# Redesigning a minibinder for a histidine phosphatase family protein

The target is a histidine phosphatase family protein from the Terrabacteria group, possibly just one domain of it.

Target sequence: MATLEVRRHAERSDRGNEESALSENGRAMARAVAKESDRYALVVSSPLPRAKETALLIAGRLDTADPALLPEMGGAIGDRLYGEMRTLADWRRLLDERDEARHFADEQLAAWTRLASRVGDRERVLAVSHGGIIELPALVLAERLRTPLAGAAFGYCEGVRVEYAKGAATKIAILRL

Starting binder: MKTLSEELKEELEKAKTDEEIRKVIYKQFKKAKKTLDGLEQYKKMRKYLKENPKYKKYSGGGR

Co-folded model of the target and the binder:
Amino acid sequence: MATLEVRRHAERSDRGNEESALSENGRAMARAVAKESDRYALVVSSPLPRAKETALLIAGRLDTADPALLPEMGGAIGDRLYGEMRTLADWRRLLDERDEARHFADEQLAAWTRLASRVGDRERVLAVSHGGIIELPALVLAERLRTPLAGAAFGYCEGVRVEYAKGAATKIAILRL
Amino acid sequence: MKTLSEELKEELEKAKTDEEIRKVIYKQFKKAKKTLDGLEQYKKMRKYLKENPKYKKYSGGGR
């Protein structure tokens, strides 16, 4: 059974800058996750520097950047909506209101399955992604697995762990700090 | 031979409703995720949306 961890990048030093490095607090968060993490057979991230740096700090390596993980949800979810999304229920409402959010979630789930397929049984993948980019596919998958997710939207370095058997996701759980 | 960012600008000029605008943006960023020069075009399209008052509300901030 292969395992995929999809985690939000750590805190960046300049929230107004798409190219920002991590803040020192963000680096400390990533290092704390590293201490609790097992080895990864594959480490990927979004191409943005904050995600790359988070992956390097958590896993000690970065194998590739994956453009599928870029923080764009089809324009329907622009910056204004990010400020309003405090809980998983808020993201759930967006899925119910906008076909684009559901299409995006399906595309992300396909990308997650592709990443998991690159490792063997009992191997782990780390994928470092972005807020919103993770919640939408997580909620769709949880619905399909009948494993409701609740609580706050994912914070820095938080996300989900997904287990795969025979190319299909079988279990999802939230990763909190 | 038009770039993804040039296509975005042209298609947005045709879009009149909130729904049409969102669909154009979704389509263009989806293409960028699958194209060889996609990261460069992603950054250009993000900049255009953020700097244009008409489209600023559709720009993602990256959380």

All structures and outcomes here are computed, not measured.

## Helices 2 and 3 and the tail

Problem: The first mutant is Arg22Gln + Phe29Leu + Leu39Lys + Gly61Ser. The binder's Arg22 forms a salt bridge with the target's Glu100, Phe29 rests on its Glu72, Leu39 on its Pro47 and Leu70, and Gly61 grazes its Tyr82. Keep, cut, or indifferent?

Solution: Cut; predicted binding is far worse, with no reliable pose. Putting charged lysine against a nonpolar patch is one plausible cause. The starting design remains the baseline.

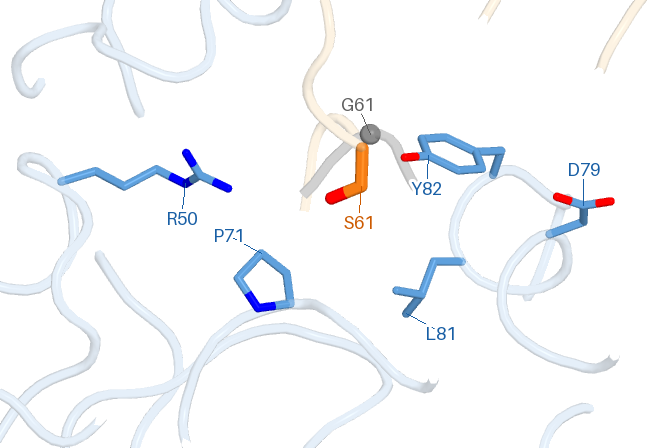
Gly61Ser near the target's Asp79 and Tyr82, with the old residue gray, the new one orange and target residues blue. Only one of the repeated predictions is pictured each time, with dashes for its possible hydrogen bonds; only those that persist from model to model count as bonds in the text.

Problem: Next comes Tyr26Glu + Phe29Val + Lys50Pro + Gly60Met. Tyr26 hydrogen-bonds to the target's Glu107, Phe29 covers its Glu72, and the other two make only glancing contact. How would you characterise the effect?

Solution: Strongly unfavourable in the prediction, which settles on no placement. The new glutamate may repel the target's Glu107, and proline may disrupt helix 3.

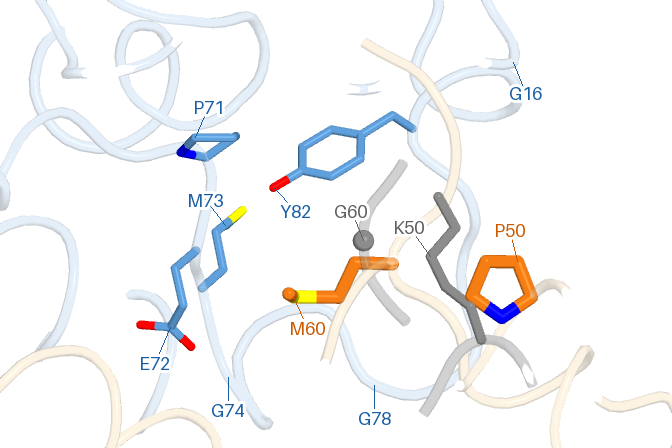
Gly60Met and Lys50Pro, with the target's Gly16, Glu72 and Tyr82.

Problem: Consider Tyr26Gln + Tyr42Ile + Gly61Lys + Arg63Leu. Tyr26 meets the target's Gly74 and Glu107, Tyr42 its Leu70 and Pro71, and Arg63 its His9, Tyr82 and Gly131; Gly61 is peripheral. If the budget covers only predicted improvements, does this qualify?

Solution: It doesn't; modelled binding plunges and the pose is uncertain. Removing an aromatic ring from both helices may sacrifice too much packing.

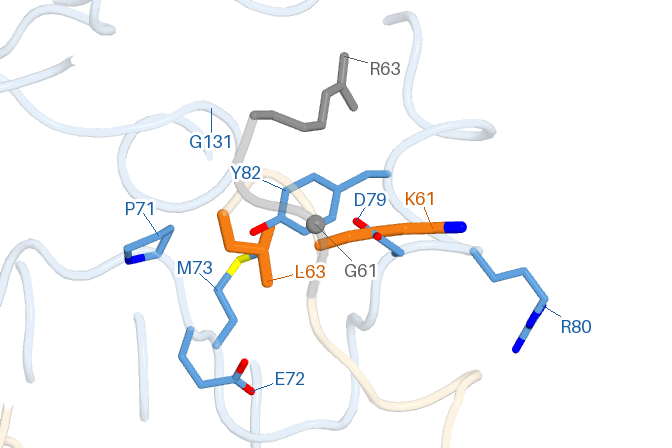
Arg63Leu and Gly61Lys laid onto the baseline's pose, near the target's Asp79, Tyr82 and Gly131.

Problem: In Arg22Trp + Lys57Gln, the old arginine lies against the target's Gly75 and Arg98 while pairing with its Glu100, and the lysine brushes its Gly78. Which direction does predicted binding move?

Solution: Downward. Trp22 packs on the target's Met73 and Glu100, and Gln57 makes a backbone hydrogen bond with its Asp79. These apparently fail to offset losing the salt bridge and Tyr26's bond to the target's Glu107.

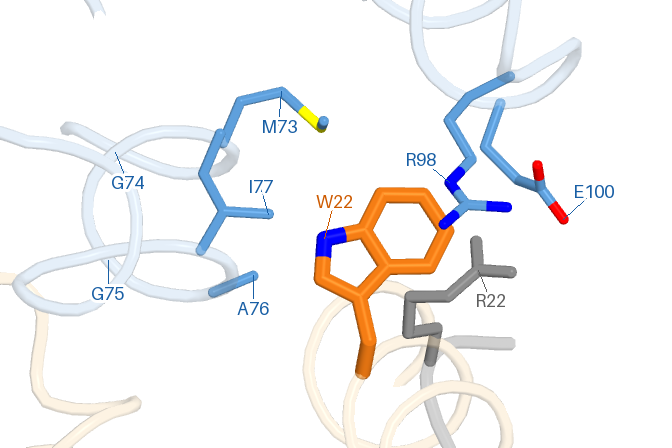
Arg22Trp among the target's Met73, Arg98 and Glu100.

Problem: Now try Lys30Glu + Arg63Val. Lys30 forms a salt bridge with the target's Glu107, and Arg63 packs on its Tyr82, close to its similarly charged Arg8. Does predicted affinity beat the baseline's?

Solution: No, it is about equal, so the baseline stays. Glu30 only skims the target's Phe104, while Val63's backbone hydrogen-bonds to its His9, Arg50 and His130. Those bonds and new packing on the target's Met73 may balance the lost salt bridge.

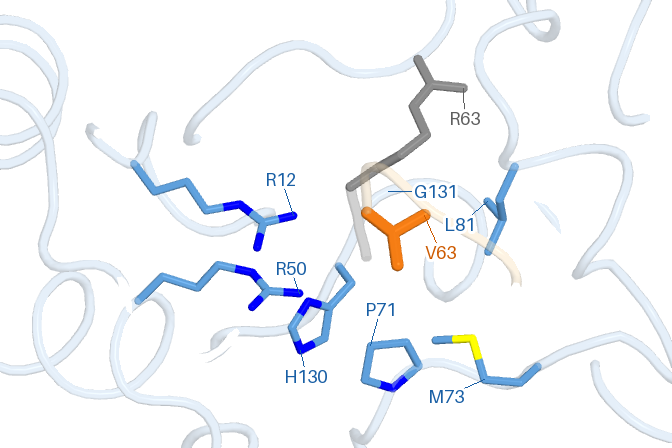
Arg63Val with the target's Arg50, Pro71 and His130.

Problem: Take Arg22Tyr + Lys33Asp + Tyr58Gln + Arg63Ser. Arg22 pairs with the target's Glu100, Lys33 bonds to its Glu72 backbone, Tyr58 grazes its Gly78, and Arg63 rests on its Tyr82. What is your call?

Solution: Cut; computed binding is much weaker, without a trustworthy pose. Aspartate cannot donate lysine's hydrogen bond and brings negative charge toward an acidic surface, which may contribute.

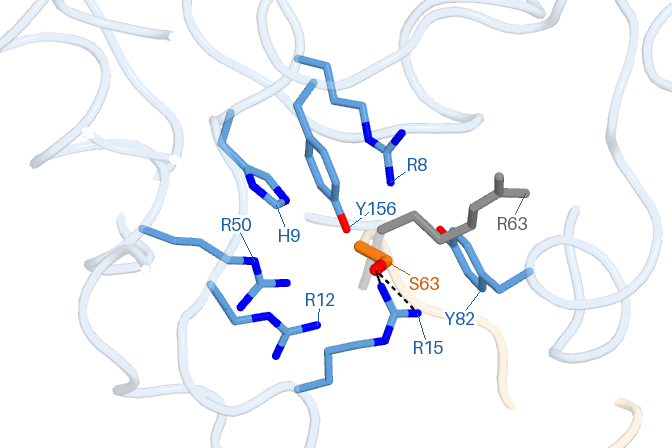
Arg63Ser near the target's Arg8, His9 and Tyr82.

## Along helix 2 and its neighbouring loops

Problem: This mutant is Ile25Arg + Phe29His + Lys33Tyr + Gly60Gln. Ile25 lies on the target's Gly74 and Gly75, Phe29 on its Glu72, and Lys33 on its Pro67 and Ala68; Gly60 hardly makes contact. Is the effect favourable?

Solution: It is predicted to be highly unfavourable, and no convincing complex emerges. Glycines expose backbone that a nonpolar side chain can cover closely, a job probably ill suited to arginine.

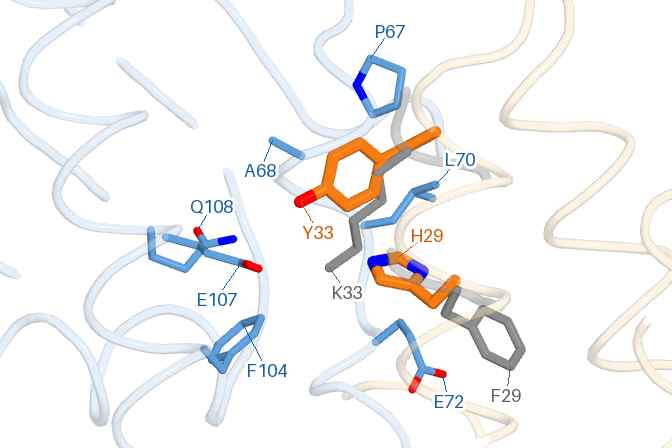
Lys33Tyr and Phe29His beside the target's Pro67, Ala68 and Glu72.

Problem: In Tyr26Thr + Ser59Glu, the old tyrosine touches the target's Gly74 and Glu107, and the serine skims its Gly78. Does this earn a place in the budget?

Solution: It doesn't; predicted binding is flat. Thr26 hydrogen-bonds to the target's Gly75 backbone, perhaps compensating for the missing ring. Glu59 sits near the target's like-charged Glu72 and Arg22 loses its salt bridge, with no evident net cost.

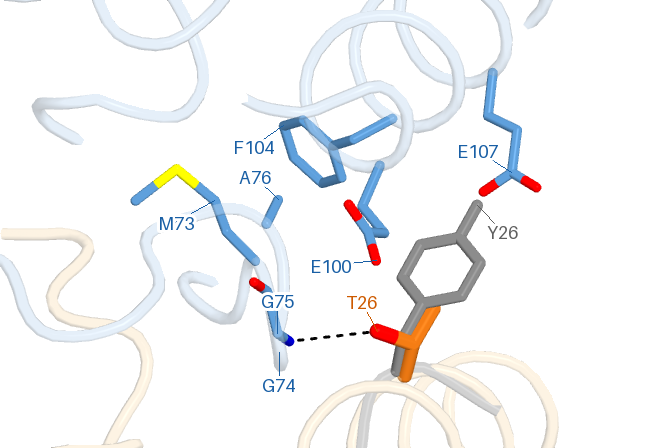
Tyr26Thr with the target's Gly74, Gly75 and Glu107.

Problem: Next is Gln28Leu + Thr35Ser + Arg46Lys + Gly62Asn. Gln28 and Thr35 have no lasting target contact, Arg46 bridges the target's Glu18 and Glu72, and Gly62 brushes its Arg12 and Tyr82. Which way does modelled binding go?

Solution: Nowhere; it stays about level. Lys46 keeps the bridge to the target's Glu18, and Asn62 packs on its Arg15. Preserving the positive charge may help, although Leu39 and Tyr42 each lose some contact.

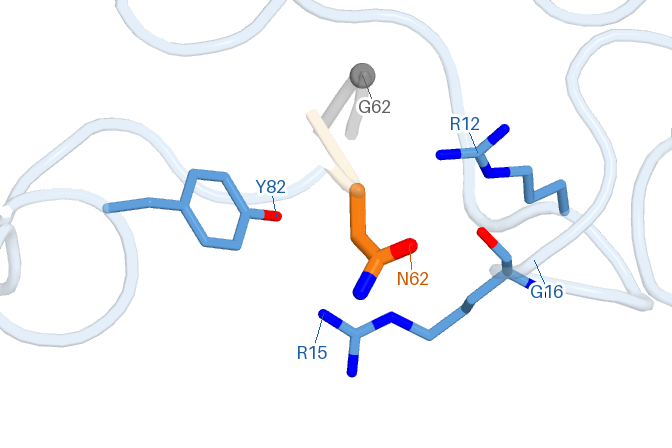
Gly62Asn near the target's Arg12 and Arg15, with the old binder laid onto the new pose.

## Helix 3 and the contacts around it

Problem: Consider Lys30Val + Leu39Asn. Lys30 pairs with the target's Glu107, and Leu39 covers its Pro47 and Leu70. Is affinity expected to rise?

Solution: No, predicted affinity is far poorer and the pose unreliable. An earlier mutant tolerated losing Lys30, so suspicion falls on polar asparagine facing a greasy patch, though it is never tested alone.

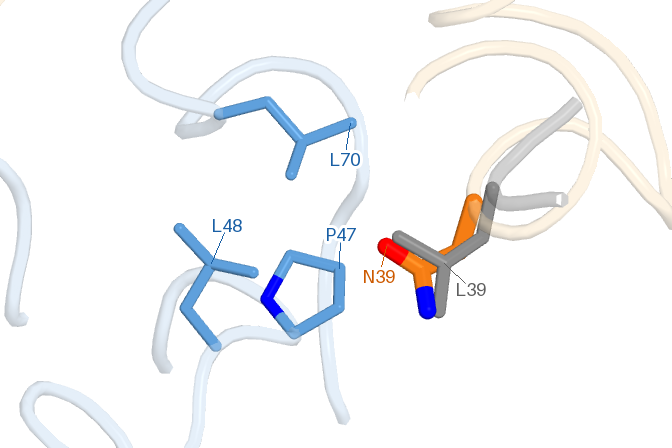
Leu39Asn facing the target's Pro47, Leu48 and Leu70.

Problem: Try Tyr26Trp + Lys33Gln + Tyr58Leu + Arg63Glu. Tyr26 bonds to the target's Glu107, Lys33 to its Glu72 backbone, and Arg63 to its His9 and Gly131; Tyr58 grazes its Gly78. Keep or cut?

Solution: Cut; computed binding worsens. Trp26 spreads onto the target's His103 and Phe104, and Glu63 forms a salt bridge with its Arg12. However, the binder shifts, Gln33 lacks lysine's hydrogen bond, and Ile25, Lys30 and Leu39 lose packing, which likely outweighs the gains.

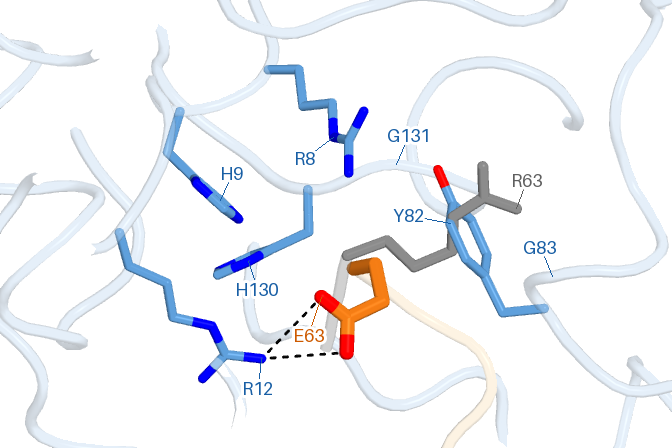
Arg63Glu among the target's Arg8, His9 and Arg12.

Problem: In Lys43Leu + Gly61Ala, the old lysine forms a salt bridge with the target's Glu19, and the glycine just reaches its Tyr82. What is the effect?

Solution: Neutral; predicted binding is essentially unaltered. Leu43 packs on the target's Glu18, and Ala61 skims its Leu81. The lost salt bridge may be worth little, as is common where water competes.

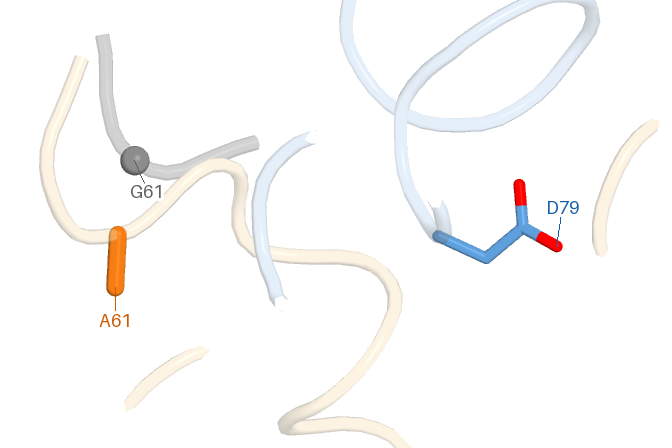
Gly61Ala near the target's Asp79.

## The interface's rim and the tail

Problem: Now take Lys23Tyr + Lys57Gln. These lysines only brush the target's Glu100 and Gly78, respectively. Does the mutant qualify as an improvement?

Solution: It doesn't; modelled binding goes down. Tyr23 finds no steady partner, Gln57 remains marginal, and Arg22 trades its salt bridge for a bond to the target's Gly75 backbone. Losing positive charge near acidic residues could matter, but the contacts offer no firm explanation.

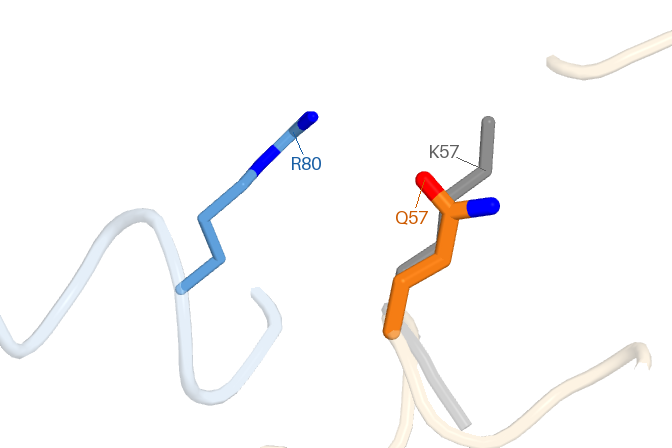
Lys57Gln near the target's Arg80.

Problem: Next comes Tyr42Asn + Arg63His. Tyr42 packs on the target's Leu70 and Pro71 and bonds to the latter's backbone, while Arg63 rests on its Tyr82. Up, down, or flat?

Solution: Down, in the prediction. His63 still packs on the target's Tyr82 and bonds to its Arg12, but Asn42 scarcely reaches its Leu70. The missing ring is a likely cost, alongside lost bonds to the target's Glu100 and Glu107.

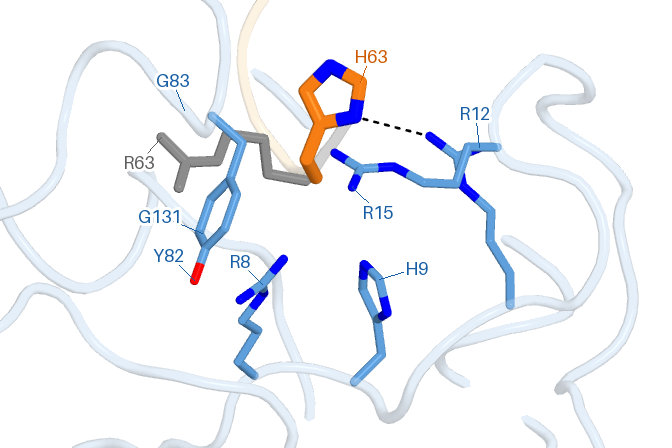
Arg63His with the target's Arg8, Arg12 and Tyr82.

Problem: In Gln28Leu + Gly61Leu, the glutamine has no persistent target contact and the glycine grazes the target's Tyr82. Does predicted affinity exceed the baseline's?

Solution: Yes, by a wide margin, and both replacements enter the new baseline. Neither leucine touches the target steadily, but Ile25 and Phe29 gain packing on its Met73, and Phe29 on its Pro71. Leu28 might stabilise helix 2, yet it also appeared in a neutral mutant, so the cause is unclear.

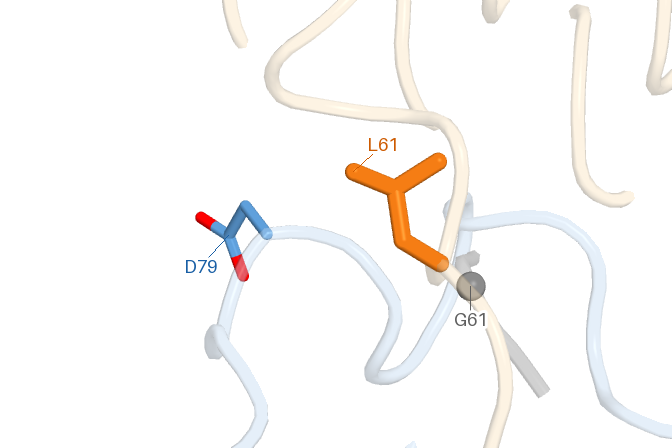
Gly61Leu near the target's Asp79.

## The helical face and the binder's loops

Problem: Consider Arg22Glu + Phe29Met + Lys30Tyr + Lys43Ser. Arg22, Lys30 and Lys43 pair with the target's Glu100, Glu107 and Glu19, and Phe29 now covers its Pro71, Glu72 and Met73. What is your call?

Solution: Cut; predicted binding collapses, leaving no dependable pose. Stripping these positive charges together, while setting glutamate opposite glutamate, probably spoils the electrostatic match.

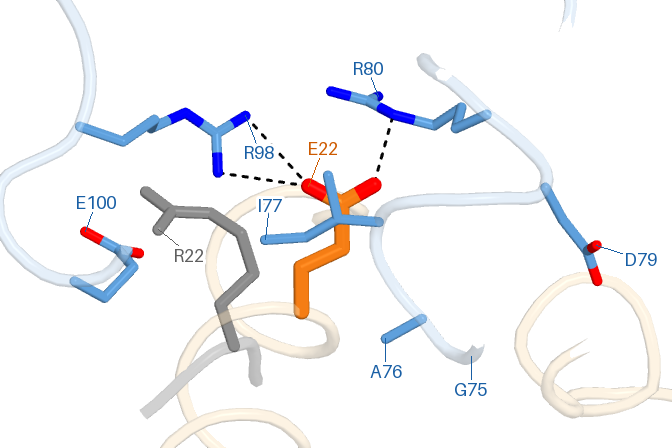
Arg22Glu near the target's Asp79, Arg98 and Glu100.

Problem: Try Tyr26Lys + Arg46His. In this baseline, Tyr26 packs on the target's Glu72, Gly75, Ala76 and Phe104 and bonds to its Glu107, while Arg46 engages its Glu18, Glu72 and Met73. How would you describe the effect?

Solution: Very unfavourable; computed binding falls sharply. Lys26 only skims the target's Glu72 and Met73, and His46 touches its Glu18 without a salt bridge. Arg22 and Ile25 also lose packing, suggesting that both helices loosen.

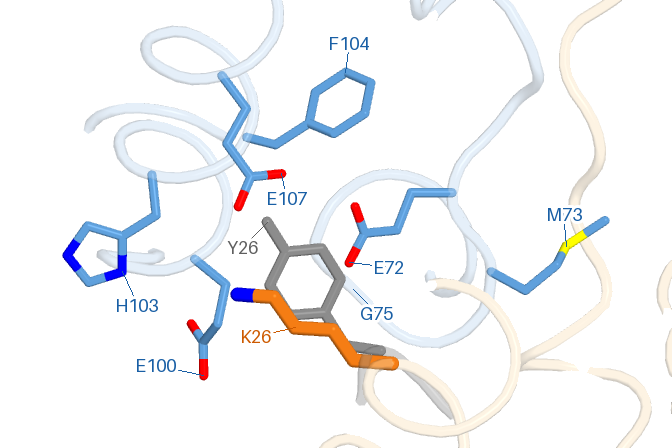
Tyr26Lys with the target's Glu72, Met73 and Glu107.

Problem: Take Thr3Ser + Thr35Ser + Gly38Asn + Leu61Gly, which restores the original glycine at position 61. All four old residues sit in loops without steady target contact. Does this qualify for the budget?

Solution: It qualifies; predicted binding goes up, and all four carry forward. Ser35 brushes the target's Pro67 and Gly61 its Pro71, Met73 and Asp79. Lys30 and Lys33 gain contacts, while Ile25 and Phe29 give up their recent ones. Altered loops may reseat the helices, but no single replacement can take credit.

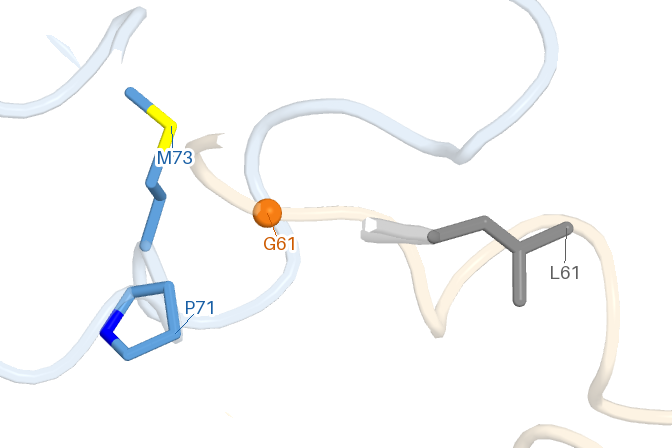
Leu61Gly near the target's Pro71 and Met73, with the old binder laid onto the new pose.

## What the target wants

The best design carries Thr3Ser + Gln28Leu + Thr35Ser + Gly38Asn. It has a confidently modelled interface and far better predicted binding than the start.

Final binder: MKSLSEELKEELEKAKTDEEIRKVIYKLFKKAKKSLDNLEQYKKMRKYLKENPKYKKYSGGGR

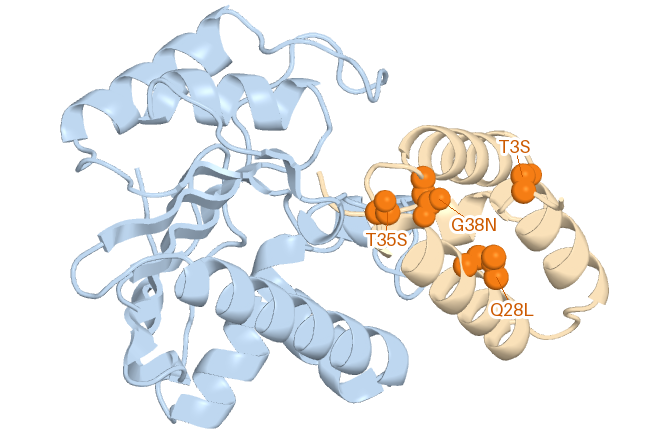
The final complex, with the target pale blue, the binder pale orange and side chains that differ from the start as orange spheres.

The predictions favor keeping the main contact residues and varying their surroundings. On helix 2, that means nonpolar Ile25 and aromatic Tyr26 and Phe29 along the target's stretch from Glu72 to Gly75, although threonine at 26 was tolerated. Leu36, Leu39 and Tyr42 supply hydrophobic cover for the target's patch around Pro47, Pro67 and Leu70.

They also favor positive side chains facing the target's glutamates: Arg22 at Glu100, Lys30 at Glu107, Lys43 at Glu19, and Arg46 and Lys50 at Glu18, with Lys33 bonding to the Glu72 backbone. Individual salt bridges can be spared. The binder's position 63 hydrogen-bonds largely through its backbone and can accept valine.

The changes to avoid, judging from mutants with several replacements each, are polar residues at binder position 39, loss of the rings at 29 or 42, charged residues at 25 or 26, and removal of several positive charges at once.